Nanobody substitutions against a GSKIP domain-containing protein

The target is a GSKIP domain-containing protein from Unionidae.

Target sequence: MDDEDNYSLKIEANEIVKEVSYSVNEVKVSEKLPKTKELVYLNICTKENVKLCVELSLQGYRVVSRNYDIIEEKMSESRFFETIYALLDTLSPGYRNTFSEALMMKLQGLQQQRAQKGEEST

Starting nanobody, numbered sequentially along the chain: QVQLQESGGGLVQAGGSLRLSCAASGTLSRVNIMGWYRQAPGKEREFVATIFRLGYTYYADSVKGRFTISRDNAKNTVYLQMNSLKPEDTAVYYCAVLDLGEEDSAYWGQGTQVTVSS

Predicted starting complex, target first:
């Protein structure tokens, strides 16, 4: 197997799941649809409780259905977004409106967690 | 073990420009998100701008079109170009870093004062 050339979209998908998970109701890489170095699918439930299946390919991100783990041929003409963030910004007002607050809470929580770990019992 | 060093703050007249820098050093893995927050006297710390490792940017409405965030991933450094500054931009500006490796870590800088006179 070509190790270095097998790399990219699987890693990008995993990174995206971590980065946006606090601003959507659910985000996971699909385990039922194809997962290759050049094609990955994400299942996302937005803050509005809208389910999306999103295709990640070399062309970018596009919605392929409004259900998990499903590709609807009628949506093959849907627009490509350059990033998942642009897609969510466009389709999910709740993601856009809560992003800065969610990030602040995450930063504050991690800072508290680190400070507690750094203390030693007397 | 990780330190954030802000620079570039100062006093400037309204309509002027400043460029902030924040270099992150130490043991870091992915450095997924870097950004800027600000705090004026007597107010809560508020979001200014964020840039993801993959280049996506996010701005508070109050600074859109006037501020530009960028990053140099090789140097783990984030920049904030602030143009058309207004007196209401006066604040201490804080760099923030979110590192989403095996364990998630978050860091804040000490802050740099920006003062915009009318």
């Amino acid at each position: 197997m070509d190790d270095e050339d097998n790399y990219s979209l699987k890693i990008e998908a995993n990174e995206i799941v971590k980065e946006v998970s606090y601003s959507v109701n659910e985000v996971k890489v699909s385990e039922k649809l194809p997962k290759t170095k050049e094609l990955v699918y994400l299942n996302i439930c937005t803050k509005e409780n809208v389910k999306l299946c999103v295709e990640l390919s070399l062309q970018g991100y596009r919605v392929v259905s409004r259900n998990y783990d499903i590709i609807e041929e009628k949506m093959s003409e849907s627009r490509f977004f350059e990033t998942i963030y642009a897609l969510l910004d466009t389709l999910s007002p709740g993601y856009r409106n809560t992003f800065s607050e969610a990030l602040m809470m995450k930063l504050q929580g991690l800072q508290q967690q680190r400070a507690q770990k750094g203390e030693e019992s007397t | 073990q990780v330190q954030l060093q802000e620079s570039g703050g100062g006093l400037v007249q309204a309509g002027g420009s400043l460029r902030l820098s924040c270099a992150a050093s130490g043991t870091l893995s992915r450095v997924n998100i870097m950004g800027w927050y600000r705090q004026a006297p007597g107010k809560e710390r508020e979001f200014v701008a964020t840039i993801f490792r993959l280049g996506y940017t996010y701005y508070a409405d109050s600074v859109k079109g006037r501020f530009t965030i960028s990053r140099d991933n090789a140097k783990n450094t984030v920049y904030l170009q602030m143009n058309s500054l207004k007196p209401e931009d006066t604040a201490v500006y804080y760099c923030a870093v979110l590192d989403l490796g095996e364990e998630d870590s978050a860091y804040w800088g000490q802050g740099t004062q920006v003062t915009v006179s009318s």

All structures and outcomes here are computed from predictions of the binding interface, and none is measured.

The first design, Y56→A + Y58→N in the binder's CDR2, is predicted to be damaging, so the starting nanobody remains the current lead. Both tyrosines hydrogen-bond to target D89, with ring 56 resting against target Y85 and A86 and ring 58 against target F99. The variant cannot be placed reliably. Lost aromatic surface and hydrogen bonds are a likely cause, though the substitutions cannot be judged separately.

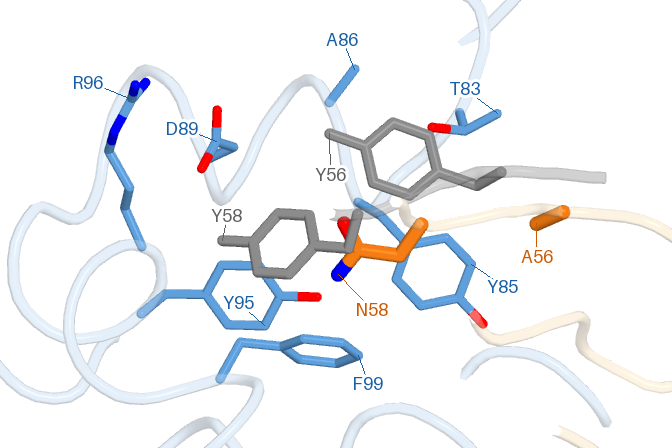
Y56→A + Y58→N near target Y85, D89 and F99, with old side chains gray, new ones orange and target residues blue. Dashes in these pictures mark polar contacts in a single prediction; only those that persist from model to model count as bonds in the text.

L100→K, in CDR3, is predicted to be severely damaging. The leucine lies against target K18 and E19, and its backbone hydrogen-bonds to K18. The lysine variant has no dependable docked structure, so repulsion from target K18 is only a possible explanation.

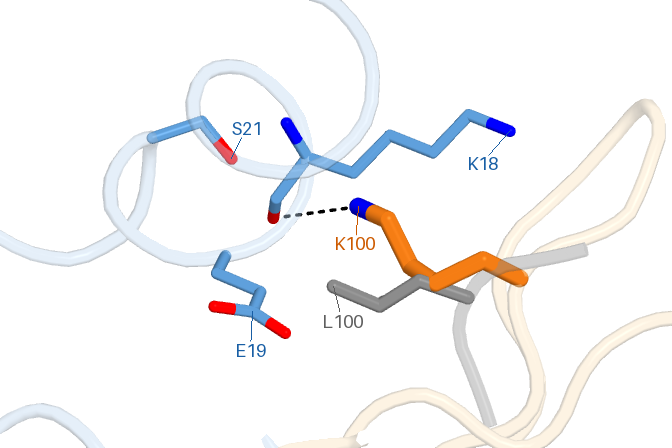
L100→K beside target K18, E19 and S21.

Y58→L + D104→F is predicted to be tolerated, with no gain, and is not kept. Binder L58 still touches target F99 but lacks the tyrosine's hydrogen bonds. In CDR3, position 104 trades salt bridges with target K18 and K106 for contact with target Y22, while binder R53 gains a salt bridge to target E19. The new interactions may offset those lost.

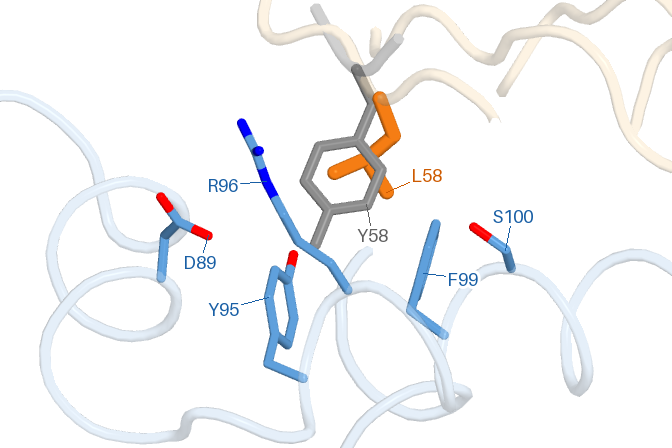
Y58→L among target D89, R96 and F99.

The prediction for L100→T is damaging. Threonine is shorter and more polar than leucine and may cover target K18 and E19 less well, although the variant's placement is uncertain. Since threonine is neutral, charge alone cannot explain this position's sensitivity.

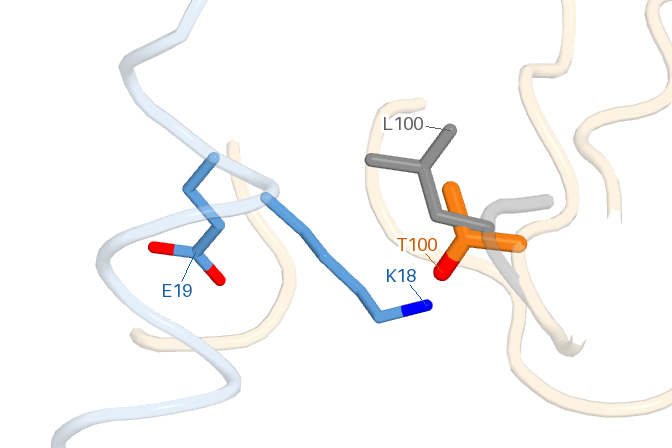
L100→T next to target K18 and E19.

D104→N is also predicted to be damaging. The amide keeps aspartate's shape but removes the charge that pairs with target K18 and K106, and no trustworthy pose emerges. Charge is not always required here, since phenylalanine is tolerated alongside Y58→L. Asparagine perhaps gives up the salt bridges without supplying anything in return.

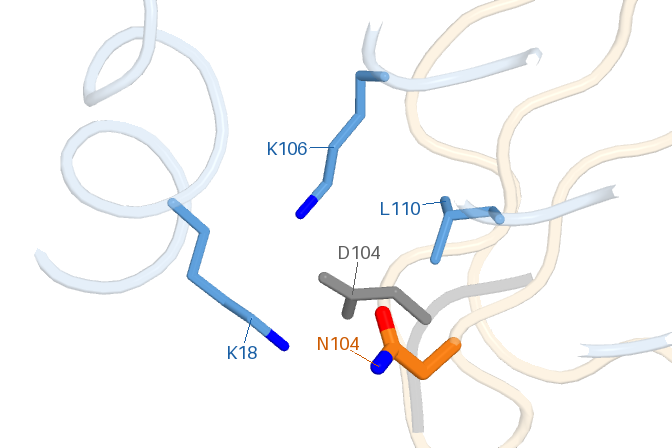
D104→N laid onto the earlier design's pose, with target K18, K106 and L110.

Together, N32→I + Y58→H are predicted to be highly damaging. In CDR1, isoleucine removes the polar side chain of a residue that hydrogen-bonds to target E19. In CDR2, histidine may fall short of target D89, which tyrosine reaches. The modelled complex is too uncertain to show new contacts, and either substitution could be responsible.

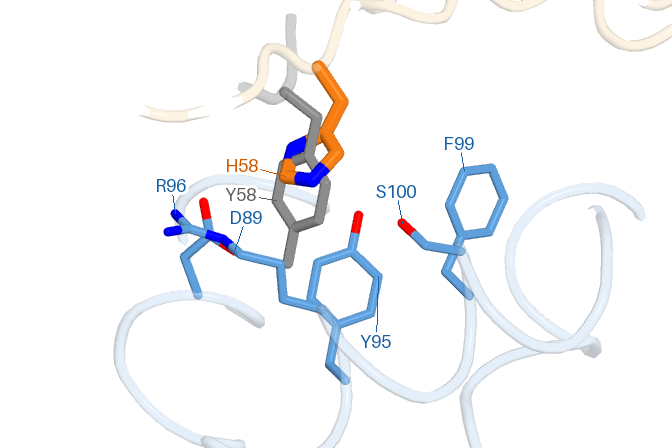
Y58→H near target D89, Y95, R96 and F99.

R53→K, in CDR2, is predicted to be neutral, and the current lead stands. In this background the arginine only grazes target E15, and lysine finds no lasting partner. Exchanging one positive side chain for another seems to disturb little.

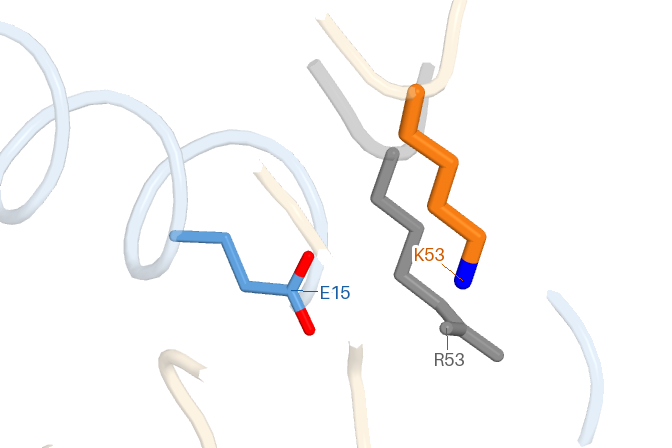
R53→K beside target E15.

M34→T + S105→R is predicted to be advantageous and becomes the current lead. Position 34, in CDR1, has no stable target contact before or after. In CDR3, a serine that brushes target L110 gives way to an arginine lying against target R114, despite their like charges. Elsewhere, binder I33 gains contact with target E19, and binder R45 loses target M104. These contacts do not clearly explain the gain, and neither substitution can take the credit alone.

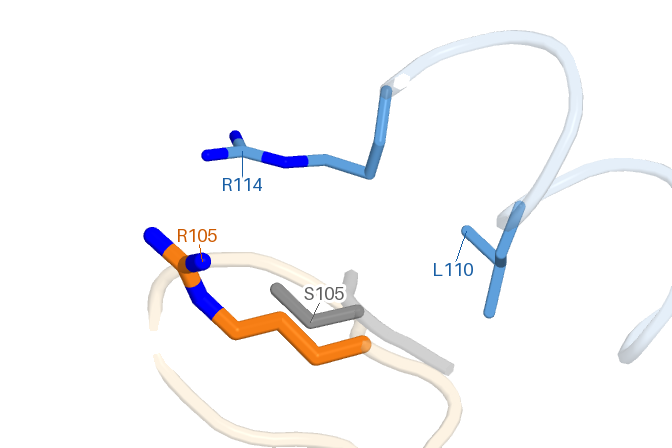
S105→R with target L110 and R114.

Adding Y58→K is predicted to be advantageous, and it is carried forward. In the lead it replaces, the tyrosine hydrogen-bonds to target Y95 and touches target F99. Lysine keeps the F99 contact and forms a salt bridge with target D89. It probably suits this mixed site because its hydrocarbon stem can lie on the aromatic ring while its charged tip reaches the acid.

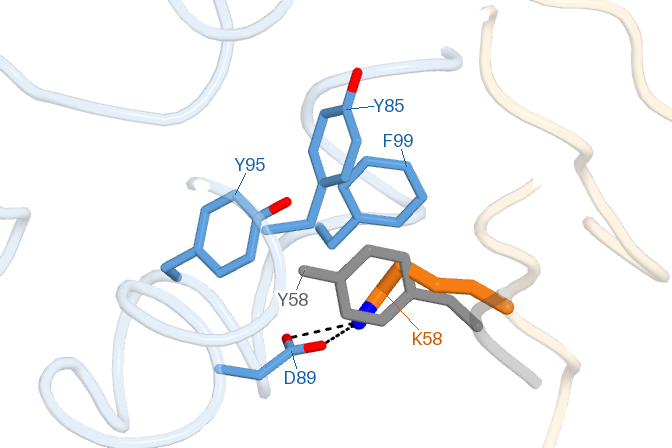
Y58→K among target Y85, D89, Y95 and F99.

In CDR1, R30→K is predicted to be tolerated but brings no improvement, so arginine stays. Lysine preserves the salt bridge to target E15 while giving up a hydrogen bond and packing with target Y7. This suggests that the charge pair matters more than the Y7 contact.

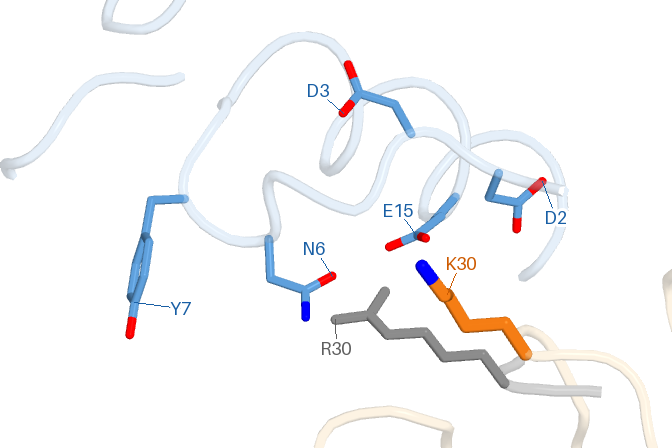
R30→K near target Y7 and E15.

A damaging effect is predicted for R30→F + R53→H. Phenylalanine still touches target E15 but cannot pair with its charge. Binder R53, though peripheral at the start, forms salt bridges with target E12, E15 and E19 in the current lead, and histidine retains only a backbone hydrogen bond to E19. Withdrawing positive charge from this acidic helix face is the likely cost, with each position's share unresolved.

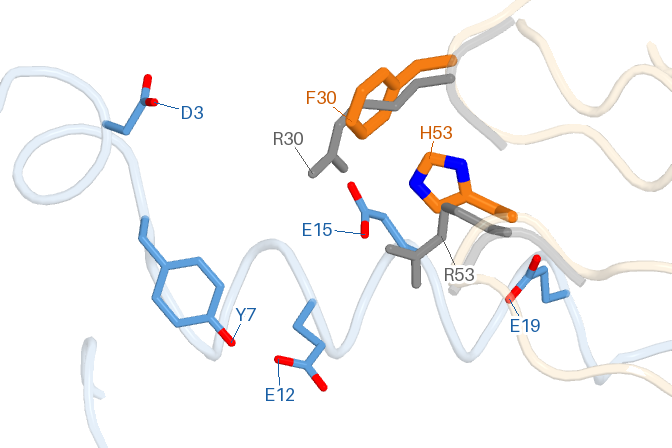
R30→F + R53→H facing target Y7, E12, E15 and E19.

L54→F + L100→A is predicted to be damaging as well. At CDR2 position 54, phenylalanine skims target E12 just as leucine does. Alanine at 100 hardly reaches target K18, and binder R53 loses its salt bridge to target E12. The reduced K18 contact fits the earlier sensitivity of position 100, but the phenylalanine may contribute too.

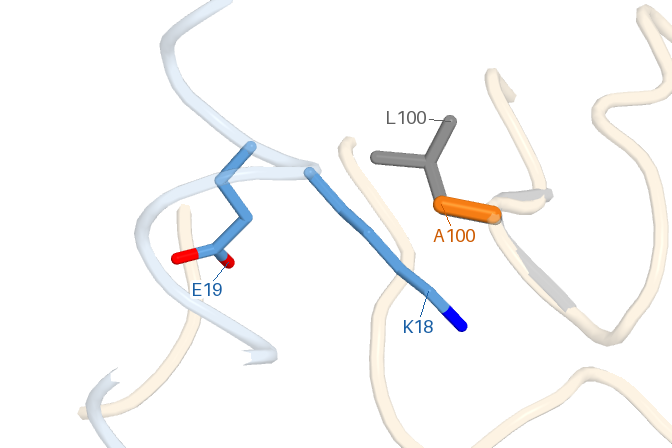
L100→A beside target K18 and E19.

L54→Y is predicted to be advantageous and joins the current lead. Where leucine makes only glancing contact with target E12, tyrosine rests against it and forms a hydrogen bond. Binder Y56 also gains packing against target A86 and D89, while binder R53 loses some contacts but keeps its salt bridges. The hydroxyl plausibly provides what phenylalanine lacks, though that comparison is clouded by the accompanying L100→A.

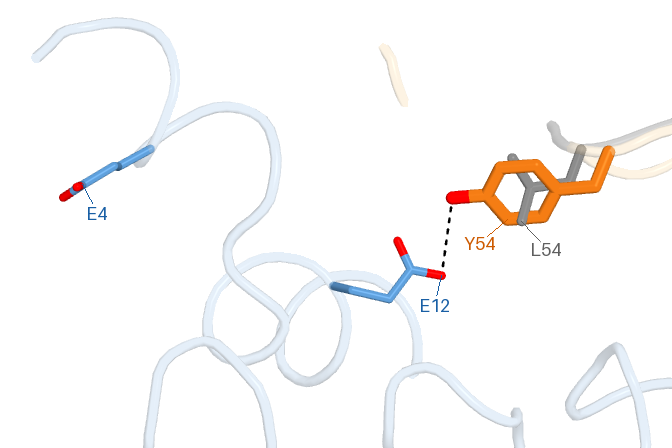
L54→Y with target E4 and E12.

For R53→N + Y54→L, the prediction is damaging. Asparagine replaces the salt bridges to target E12, E15 and E19 with just a backbone hydrogen bond to E19. Leucine touches target E12 without hydrogen-bonding to it, undoing the previous substitution. Both losses probably count.

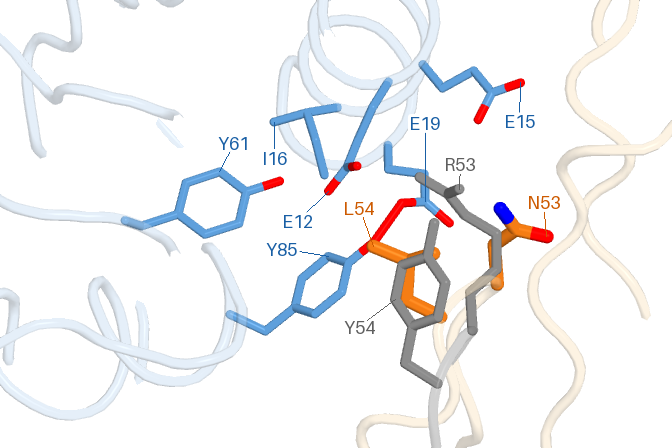
R53→N + Y54→L near target E12, E15, I16 and E19.

L100→S is predicted to be strongly damaging. Serine still contacts target K18, and the loss appears nearby, where binder L98 parts from target L107. The contacts do not account well for so large an effect. One inference, consistent with the lysine, threonine and alanine designs, is that leucine helps hold CDR3 in a shape that fits the target.

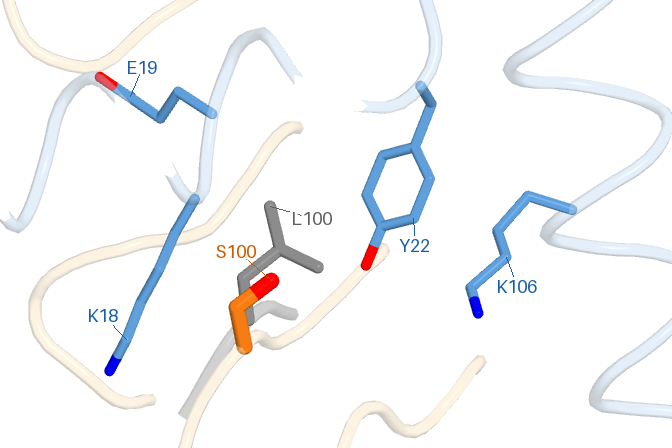
L100→S among target K18, E19, Y22 and K106.

Y56→L + E103→R is predicted to be very damaging. Leucine keeps contact with target Y85 but loses target A86 and D89, including the hydrogen bond. In CDR3, a glutamate with no steady partner becomes an arginine close to the positive target K117, and binder L98 loses contact with target Y22 and L103. Poorer packing and charge repulsion could each play a part.

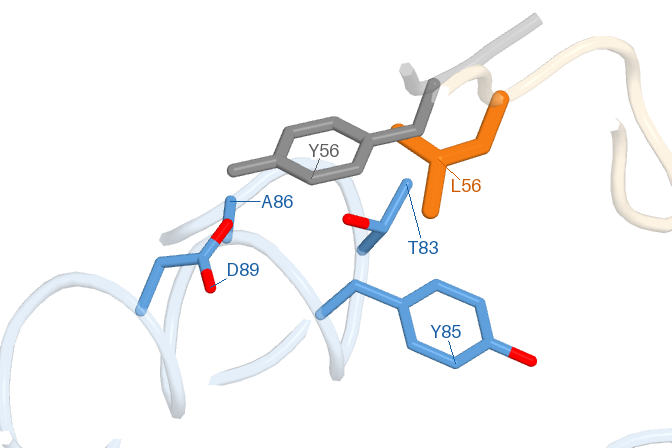
Y56→L against target Y85, A86 and D89.

On its own, R53→H is predicted to be damaging. The salt bridges to target E12, E15 and E19 give way to a backbone hydrogen bond with E19. Binder Y54 shifts its hydrogen bond from target E12 to E15, and binder L98 loses target L107. Histidine is shorter than arginine and mostly uncharged at neutral pH, so this design supports the inference that position 53 needs a long, positive side chain.

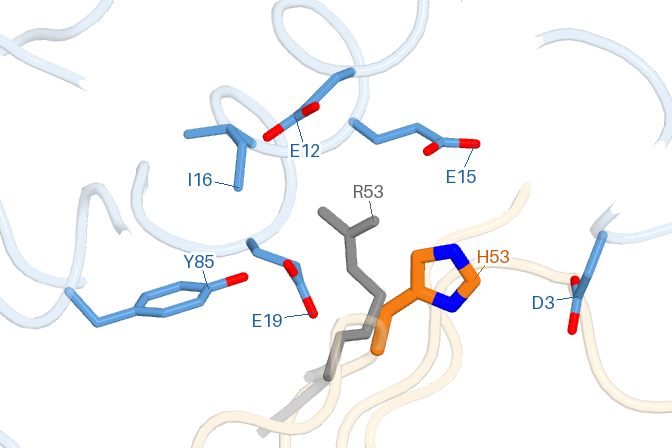
R53→H facing target E12, E15, I16 and E19.

The best design overall carries M34→T + L54→Y + Y58→K + S105→R, a combination predicted to be highly advantageous over the start, with a confidently modelled interface.

Final sequence: QVQLQESGGGLVQAGGSLRLSCAASGTLSRVNITGWYRQAPGKEREFVATIFRYGYTKYADSVKGRFTISRDNAKNTVYLQMNSLKPEDTAVYYCAVLDLGEEDRAYWGQGTQVTVSS

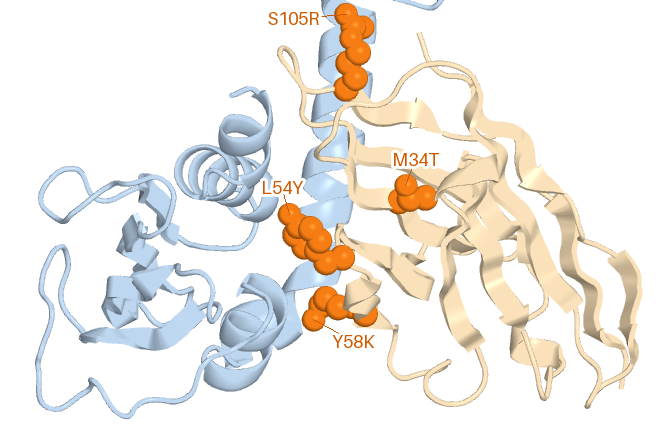
The whole final complex, with the target pale blue, the binder pale orange and the side chains that differ from the start as orange spheres.

Against this target, the predictions favor positive side chains facing the acidic helix that bears E12, E15 and E19. That means arginine at binder position 53 and arginine or lysine at 30, supported by a hydrogen-bonding tyrosine at 54. At the mixed aromatic and acidic patch of target Y85, D89 and F99, they favor tyrosine at binder position 56 and lysine at 58, each combining nonpolar contact with a polar link to D89.

In CDR3, the predictions favor keeping leucine at 100 against target K18, and aspartate over asparagine at 104 beside target K106. Binder Y37, F52, L98, A106 and W108 cover the hydrophobic stretch from target F99 to L110, although no design tests them directly. The substitutions to avoid are those that strip the charge from binder position 53 or put a small, polar or charged residue at 100. Shrinking binder Y56, making position 32 hydrophobic and making position 103 positive also look unfavorable, on the weaker evidence of paired substitutions.